Target, a DUF4440 domain-containing protein: MNNDSTVIKELEAQRYLAMRQGDLPAFERLSHPQLTYVHSNGVQDSLSSYLSKCRDGLYVYHRIDHLIHQVRCSGDTALVFGEMSADITSHGVAKTIHNRTLTVWVKAGLQWQFFAYHPTPMAKPSAL
Starting binder, a 121-residue nanobody: QVQLVESGGGLVQAGGSLRLSCAASGFTFSSNRMWWYRQAPGKEREWVAAISWDGSLTWYADSVKGRFTISRDNAKNTVYLQMNSLKPEDTAVYYCNVLLLVSASRPKDYWGQGTQVTVSA

The site on the target is a shallow mix of surfaces. One helix offers Glu10, Ala13, Gln14, Leu17, Arg20 and Gln21, which together present acidic, polar, greasy and basic side chains. Beside it lie a strand carrying Val60, Tyr61 and His62 and a loop containing Gly57. All of these effects are predicted by computation; none has been measured in a laboratory. Residues are numbered sequentially along each chain, so the nanobody's numbers may differ from standard antibody schemes.

The starting binder meets this site with all three of its variable loops (CDRs) and part of its framework. In CDR1, Asn32 hydrogen-bonds to the target's Gln21, Arg33 reaches the backbone of Arg20 and lies against Val60, and Trp35 covers Arg20 and His62 while also hydrogen-bonding to His62. In CDR2, Trp59 spreads over Gly57, Val60, His62 and Thr89. In CDR3, Asn97 hydrogen-bonds to Arg20, Asp109 forms a salt bridge with the same arginine, and Leu99, Leu101 and Pro107 all touch Leu17. The framework residues Tyr37 and Trp47 add contacts at His62. Each variant below is compared with the incumbent, the best design so far, which at first is this starting binder.

The first variant is Arg33Ala/Ser105Asp, with one substitution in CDR1 and one in CDR3. It ranks far worse, and the incumbent stays. Arg33 had hydrogen-bonded to the backbone of the target's Arg20 and lain on Val60, while Ser105 rested on Gln14. The prediction finds no reliable placement for the variant, so its new contacts are unknown. A likely factor is that alanine is too short and has no polar group to replace arginine's hydrogen bond.

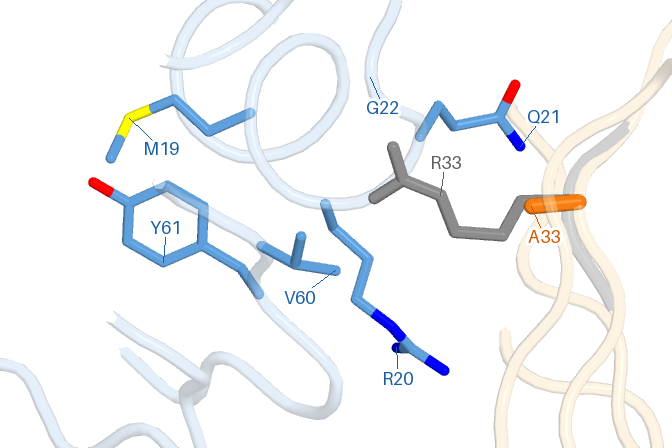
Arg33Ala laid onto the earlier design's pose, with the old side chain in gray, the new one in orange and target residues Arg20, Gln21 and Val60 among those in blue. Throughout, dashed lines are the polar contacts of just the one model drawn; a bond that most other predictions lack is treated as absent in the text.

Next comes Leu99Phe/Asp109Ile, both in CDR3. This pair is predicted to impair binding severely and is dropped. In the incumbent, Leu99 lies against the target's Leu17 and Arg20 and its backbone hydrogen-bonds to Gln21, while Asp109 pairs with Arg20. No dependable pose emerges for the replacements. Isoleucine has no charge, so it cannot restore the salt bridge, which may be part of the loss.

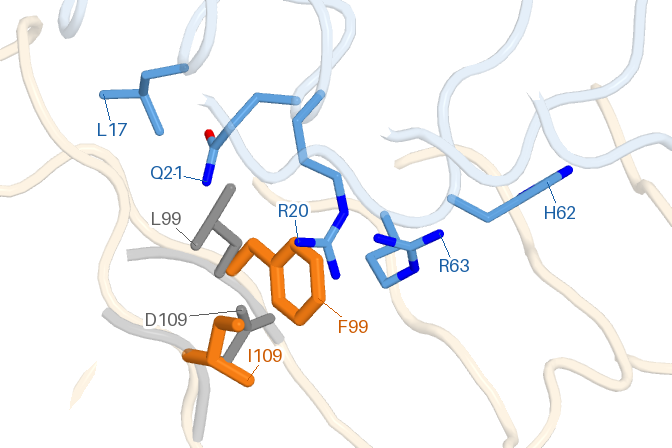
Leu99Phe and Asp109Ile laid onto the earlier design's pose, near target residues Leu17, Arg20 and Gln21.

The same two positions change again in Leu99Asn/Asp109Lys. Far worse is the ranking here too, and the incumbent is unchanged. The contacts at stake are those just described, and again the variant cannot be placed with confidence. Lysine puts a positive charge where aspartate had faced the target's positive Arg20, so repulsion is a reasonable suspect, though Leu99Asn may contribute.

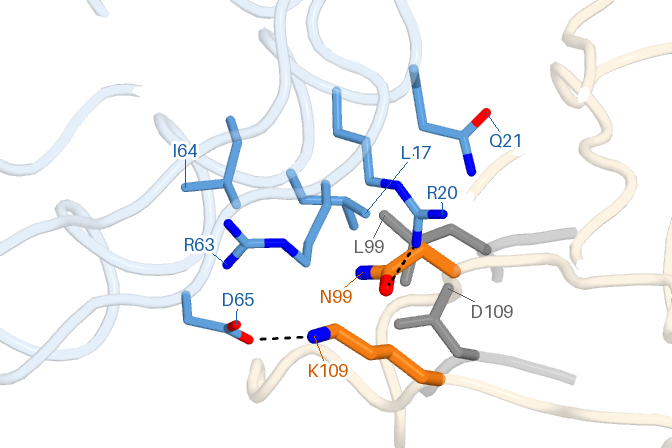
Leu99Asn and Asp109Lys near target residues Leu17, Arg20 and Gln21.

Arg33Phe/Leu99Asn pairs CDR1 with CDR3. The variant ranks far worse and is not carried forward. Arg33's hydrogen bond to the backbone of Arg20 and Leu99's contacts with Leu17 and Arg20 were the features at risk, and the model offers no trustworthy view of what replaces them. Phenylalanine can cover a surface, but its side chain cannot hydrogen-bond as arginine's does, which may explain some of the drop.

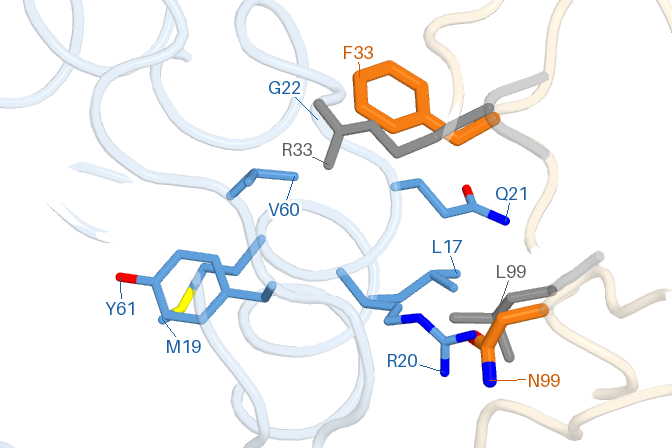
Arg33Phe and Leu99Asn near target residues Leu17, Arg20, Gln21 and Val60.

In Arg33Tyr/Asn97Val, the substitutions again fall in CDR1 and CDR3. Binding is predicted to be much weaker, so the incumbent holds. Both original residues hydrogen-bond at the target's Arg20: Arg33 to its backbone, and Asn97 to the residue as well. The variant's own contacts remain unresolved. Valine has no polar side-chain group with which to replace asparagine's bond, a plausible contributor, while tyrosine lacks arginine's charge.

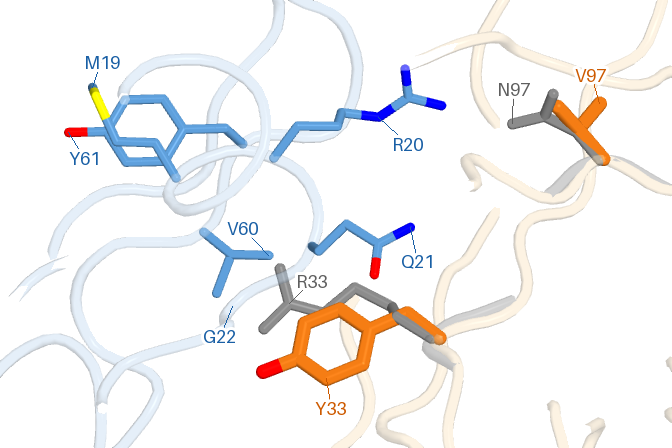
Arg33Tyr and Asn97Val laid onto the earlier design's pose, near target residues Arg20, Gln21 and Val60.

Leu99Phe/Leu100Phe enlarges two neighbors in CDR3. It ranks far worse and is set aside. Leu99 was in firm contact with Leu17 and Arg20, whereas Leu100 only grazed Gln21. There is no confident arrangement to inspect afterward. Since phenylalanine is as apolar as leucine, lost greasiness is an unlikely cause; the extra bulk of two aromatic rings is a better guess.

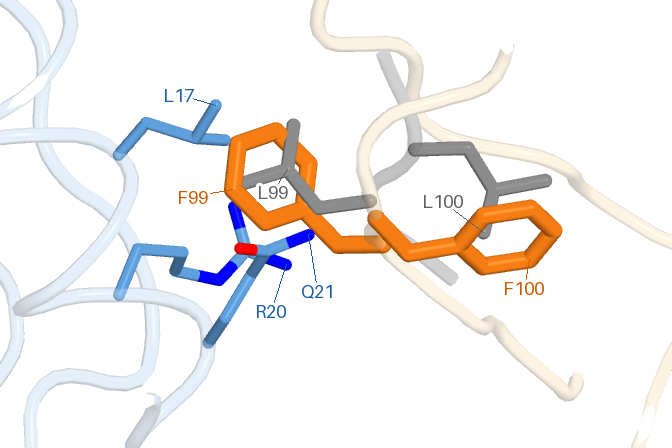
Leu99Phe and Leu100Phe near target residues Leu17, Arg20 and Gln21.

Asn32Asp/Leu100Ile makes two modest changes, in CDR1 and CDR3. The variant ranks worse, though not by the large margin seen so far, and the incumbent remains. Asn32 had hydrogen-bonded to the target's Gln21, which Leu100 touched only lightly. Aspartate could in principle still form a hydrogen bond, and isoleucine is about the size of leucine. With no settled pose, the contacts do not explain the loss.

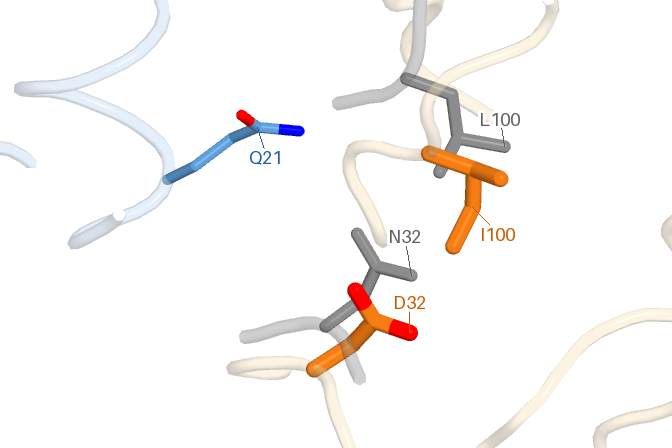
Asn32Asp and Leu100Ile near target residue Gln21.

Leu57Tyr/Pro107Trp places larger aromatic residues in CDR2 and CDR3. It is predicted to impair binding by a wide margin, and neither change is kept. Leu57 had made only slight contact with the target's Arg55, Asp56 and Gly57, while Pro107 lay against Leu17. The new residues cannot be positioned reliably. Tryptophan is much bulkier than proline, so it may simply not fit beside Leu17.

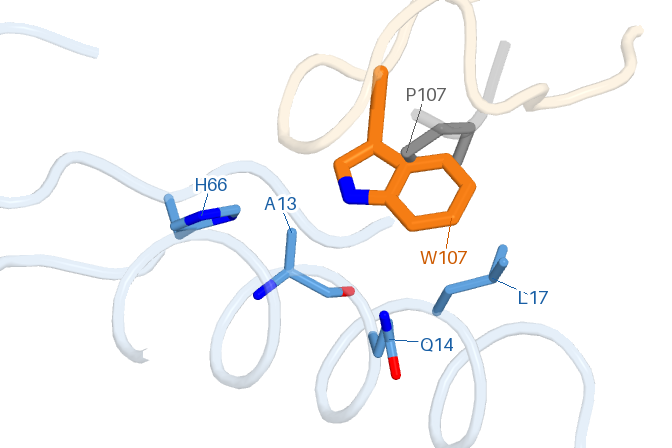
Pro107Trp near target residues Ala13, Gln14 and Leu17.

Asn32Tyr/Ser105Asn is another pairing of CDR1 with CDR3. It ranks far worse, leaving the incumbent in place. The old contacts were Asn32's hydrogen bond to the target's Gln21 and Ser105's packing on Gln14; the new ones cannot be read from the prediction. Tyrosine keeps a polar group but is far larger than asparagine, so crowding near Gln21 is one possible cause.

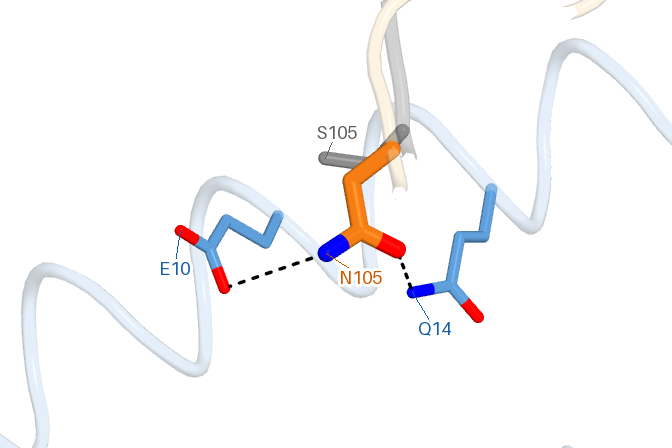
Ser105Asn near target residues Glu10 and Gln14.

Ala104Lys/Ser105Ile alters adjacent positions in CDR3. It ranks far better and becomes the new incumbent, with both substitutions carried forward. Ser105 had touched only the target's Gln14; Ile105 touches Gln14 and Glu10. Position 104 has no steady contact either before or after. Isoleucine's larger side chain probably accounts for the wider contact, but the pair was tested together, so the gain cannot be assigned to either residue.

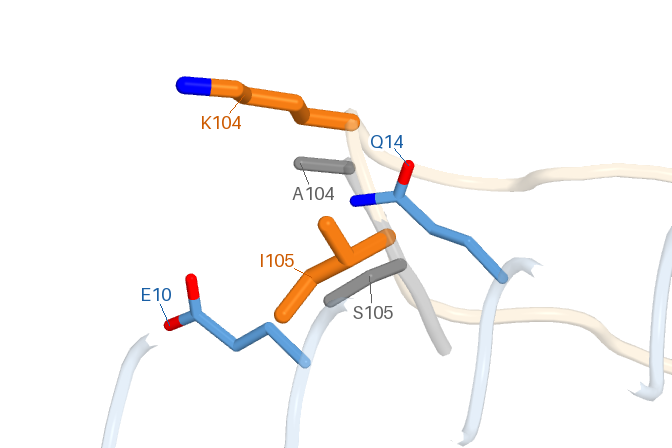
Ala104Lys and Ser105Ile near target residues Glu10 and Gln14.

Asn97Tyr/Ile105Leu is built on that new incumbent, within CDR3. It ranks far worse and is rejected. Asn97 hydrogen-bonds to the target's Arg20, and Ile105 covers Glu10 and Gln14; neither replacement has a dependable position. Leucine and isoleucine are alike in size and polarity, so that change looks mild on paper. The much bulkier tyrosine may be harder to accommodate, although the pair does not prove it.

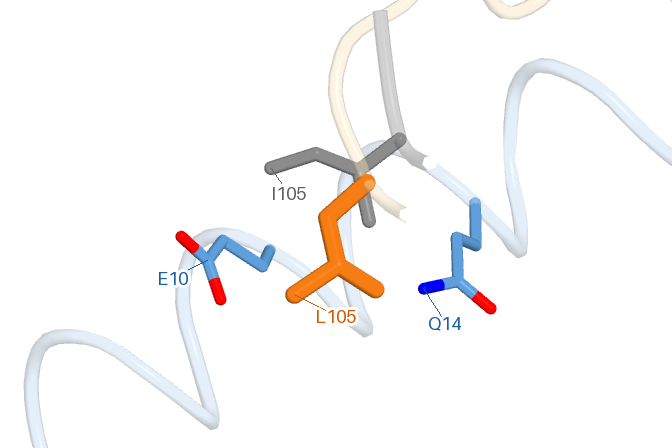
Ile105Leu near target residues Glu10 and Gln14.

With Leu100Trp/Asp109Ser, CDR3 gains a large ring and loses a charge. Predicted binding falls sharply, and the incumbent survives. Leu100 had brushed the target's Gln21, and Asp109 had held its salt bridge with Arg20. The variant's contacts stay undefined. Serine is polar but uncharged, so it cannot rebuild the salt bridge, which may account for part of the result.

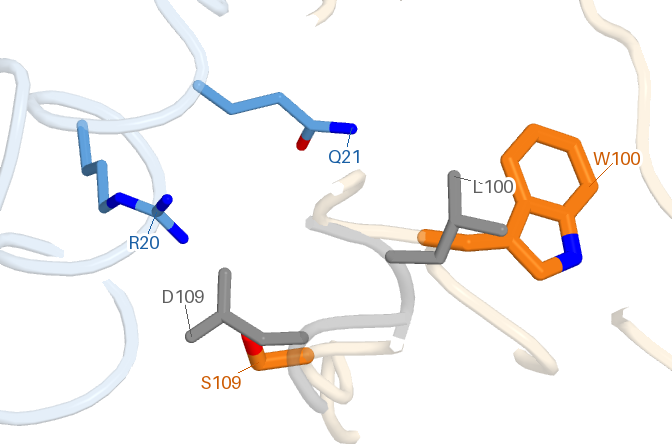
Leu100Trp and Asp109Ser near target residues Arg20 and Gln21.

Ala50Val/Ile105Asn combines a CDR2 change with one in CDR3. The variant ranks far worse, and both residues revert. Ala50 had only a faint contact with the target's His62, while Ile105 lay on Glu10 and Gln14. No pose is firm enough to show what follows. Replacing an apolar side chain with a polar one at 105 may contribute, but Ala50Val cannot be cleared.

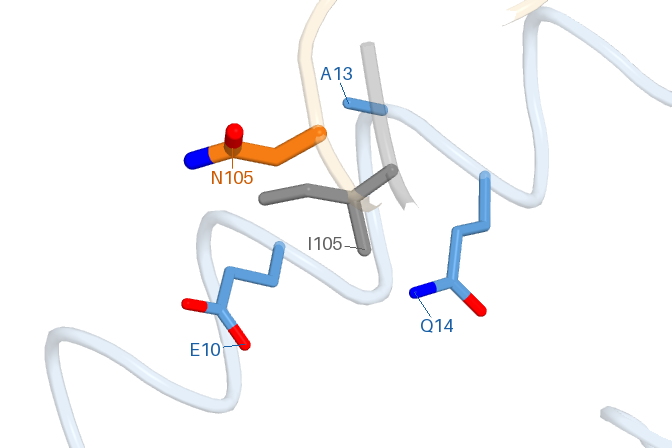
Ile105Asn near target residues Glu10, Ala13 and Gln14.

Arg33Asn/Leu99Val returns to CDR1 and CDR3. It is predicted to impair binding strongly, so nothing changes in the incumbent. There, Arg33 makes light contact with several target residues from Met19 to Gly22 and with Val60 and Tyr61, while Leu99 covers Leu17, Arg20 and Gln21 and its backbone bonds to Gln21. The variant has no reliable pose. Asparagine is shorter than arginine and uncharged, which may cost some of that broad contact.

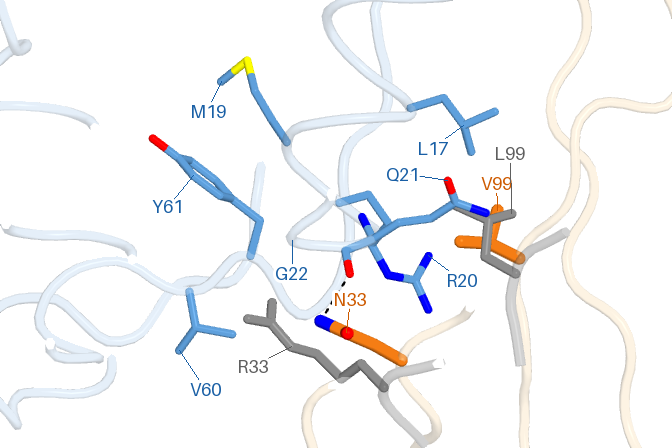
Leu99Val and Arg33Asn near target residues Leu17, Arg20, Gln21 and Val60.

Ile105Ala/Pro107Thr changes two positions near the end of CDR3. This variant ranks better and is the new incumbent, now carrying Lys104, Ala105 and Thr107. Ala105 keeps its contact with the target's Glu10 but gives up Gln14, and Thr107 still lies on Leu17. Elsewhere, Asn32 regains a hydrogen bond to Gln21 and packs on it, and Arg33's backbone bonds to Gln21, while Leu99 loses its packing there. The smaller alanine may let the loop settle differently, but the pair does not show which change matters.

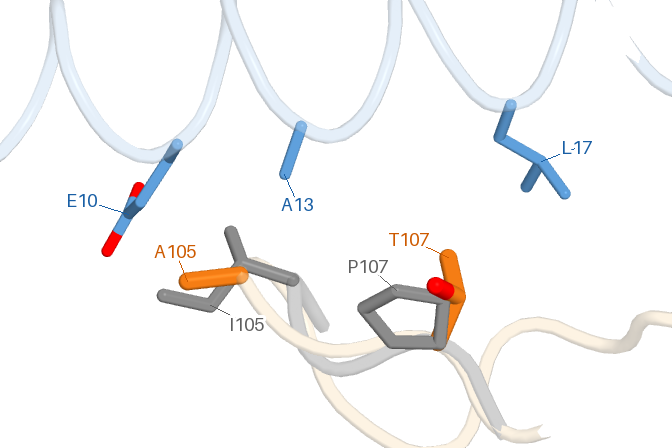
Ile105Ala and Pro107Thr, with the old binder laid onto the new pose, near target residues Glu10, Ala13 and Leu17.

Trp35Asn/Ala105Tyr joins a CDR1 change to one in CDR3. It ranks far worse and goes no further. Trp35 covers the target's Arg20 and His62 and hydrogen-bonds to His62; Ala105 touches Glu10. What the new residues do is not resolved. Asparagine is polar but lacks tryptophan's broad aromatic surface, a likely cost at this spot, with the bulk of Tyr105 as a second possible problem.

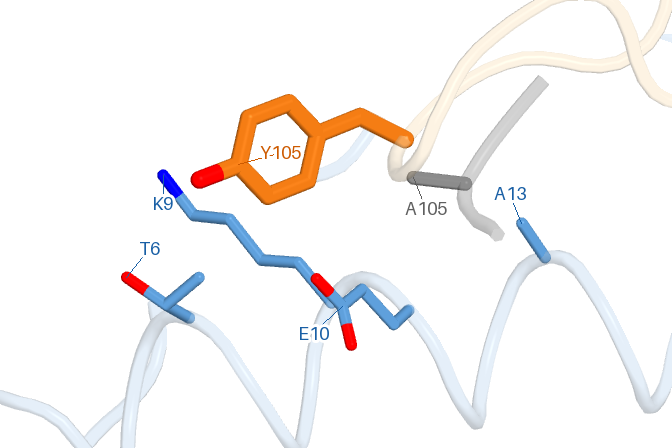
Ala105Tyr near target residues Lys9, Glu10 and Ala13.

Leu99Ala/Arg106Ala trims two CDR3 side chains. It ranks better, so Ala99 and Ala106 join the incumbent. Ala99 loses contact with the target's Leu17 but keeps its packing on Arg20 and its backbone hydrogen bond to Gln21. Arg106 had no steady partner; Ala106 lightly meets Ala13. On contacts alone, the gain is not explained, since more is visibly lost than added. It does show that the backbone bond at 99 does not need leucine's side chain.

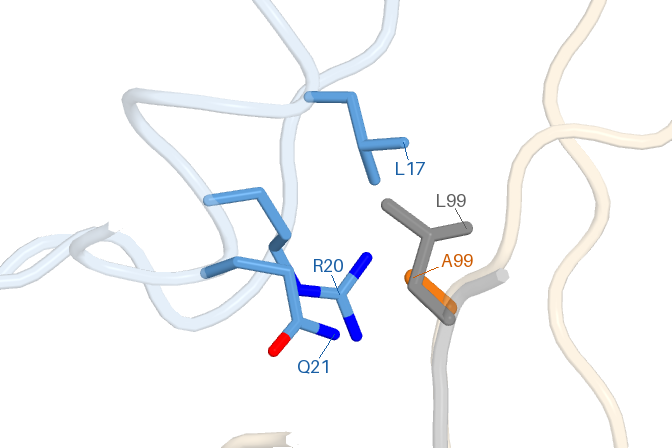
Leu99Ala near target residues Leu17, Arg20 and Gln21.

Trp35Asp/Leu101Trp substitutes one residue in CDR1 and one in CDR3. It ranks far worse, and the incumbent stands. Here the pose is visible, and it has shifted. Asp35 only skims the target's Arg20 and His62, while Trp101 still covers Leu17. Hydrogen bonds from Tyr37 to the backbone of His62 and from Trp59 to the backbone of Gly57 disappear, and Arg33 now sits near the like-charged Arg20. New contacts from Arg33 to the backbone of Tyr61 and from Trp47 to Val60 do not compensate. Losing tryptophan's aromatic surface at 35 is a plausible cause.

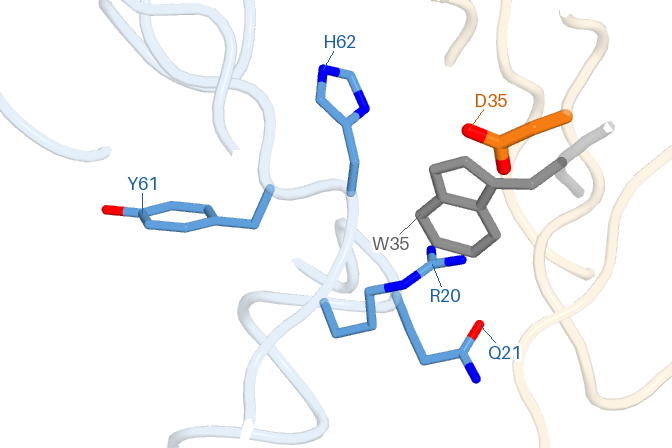
Trp35Asp near target residues Arg20, Gln21, Tyr61 and His62.

The best design therefore carries Leu99Ala, Ala104Lys, Ser105Ala, Arg106Ala and Pro107Thr relative to the start, and it is predicted to bind far better than the starting binder.

Best design: QVQLVESGGGLVQAGGSLRLSCAASGFTFSSNRMWWYRQAPGKEREWVAAISWDGSLTWYADSVKGRFTISRDNAKNTVYLQMNSLKPEDTAVYYCNVALLVSKAATKDYWGQGTQVTVSA

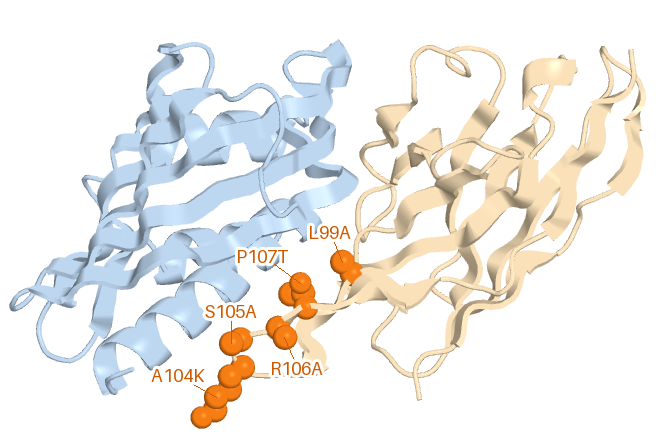
The whole final complex, with the target in pale blue, the binder in pale orange and the side chains that differ from the start as orange spheres.

What this target wants, as far as the predictions go, is a steady polar and aromatic frame with a compact CDR3 edge. At position 33 they favor arginine: alanine, phenylalanine, tyrosine and asparagine all appear in losing pairs. At 35 they favor tryptophan over asparagine or aspartate, to cover Arg20 and His62. Asn32, Asn97 and Asp109 are also best left alone, the last because its negative charge suits Arg20; every replacement tried at these positions lost, though always alongside another change. Trp59 makes broad contact and was never varied, so its importance is inferred from contacts only.

Along CDR3, small residues do well near the helix. Alanine at 99 sits in a winning pair, whereas phenylalanine, asparagine and valine there sit in losing ones. At 105, isoleucine and then alanine appear in improved designs, while aspartate, asparagine, leucine and tyrosine do not, so an apolar residue seems suitable but is no guarantee. Threonine is accepted at 107, where tryptophan was part of a failure. Lysine at 104 lies against Glu10 in the best design, a sensible match of opposite charges. The predictions advise against bulky aromatics at 99, 100 and 107, and against removing or reversing the charge at 109. Because every variant changed two residues at once, these are preferences to test one at a time, not settled rules.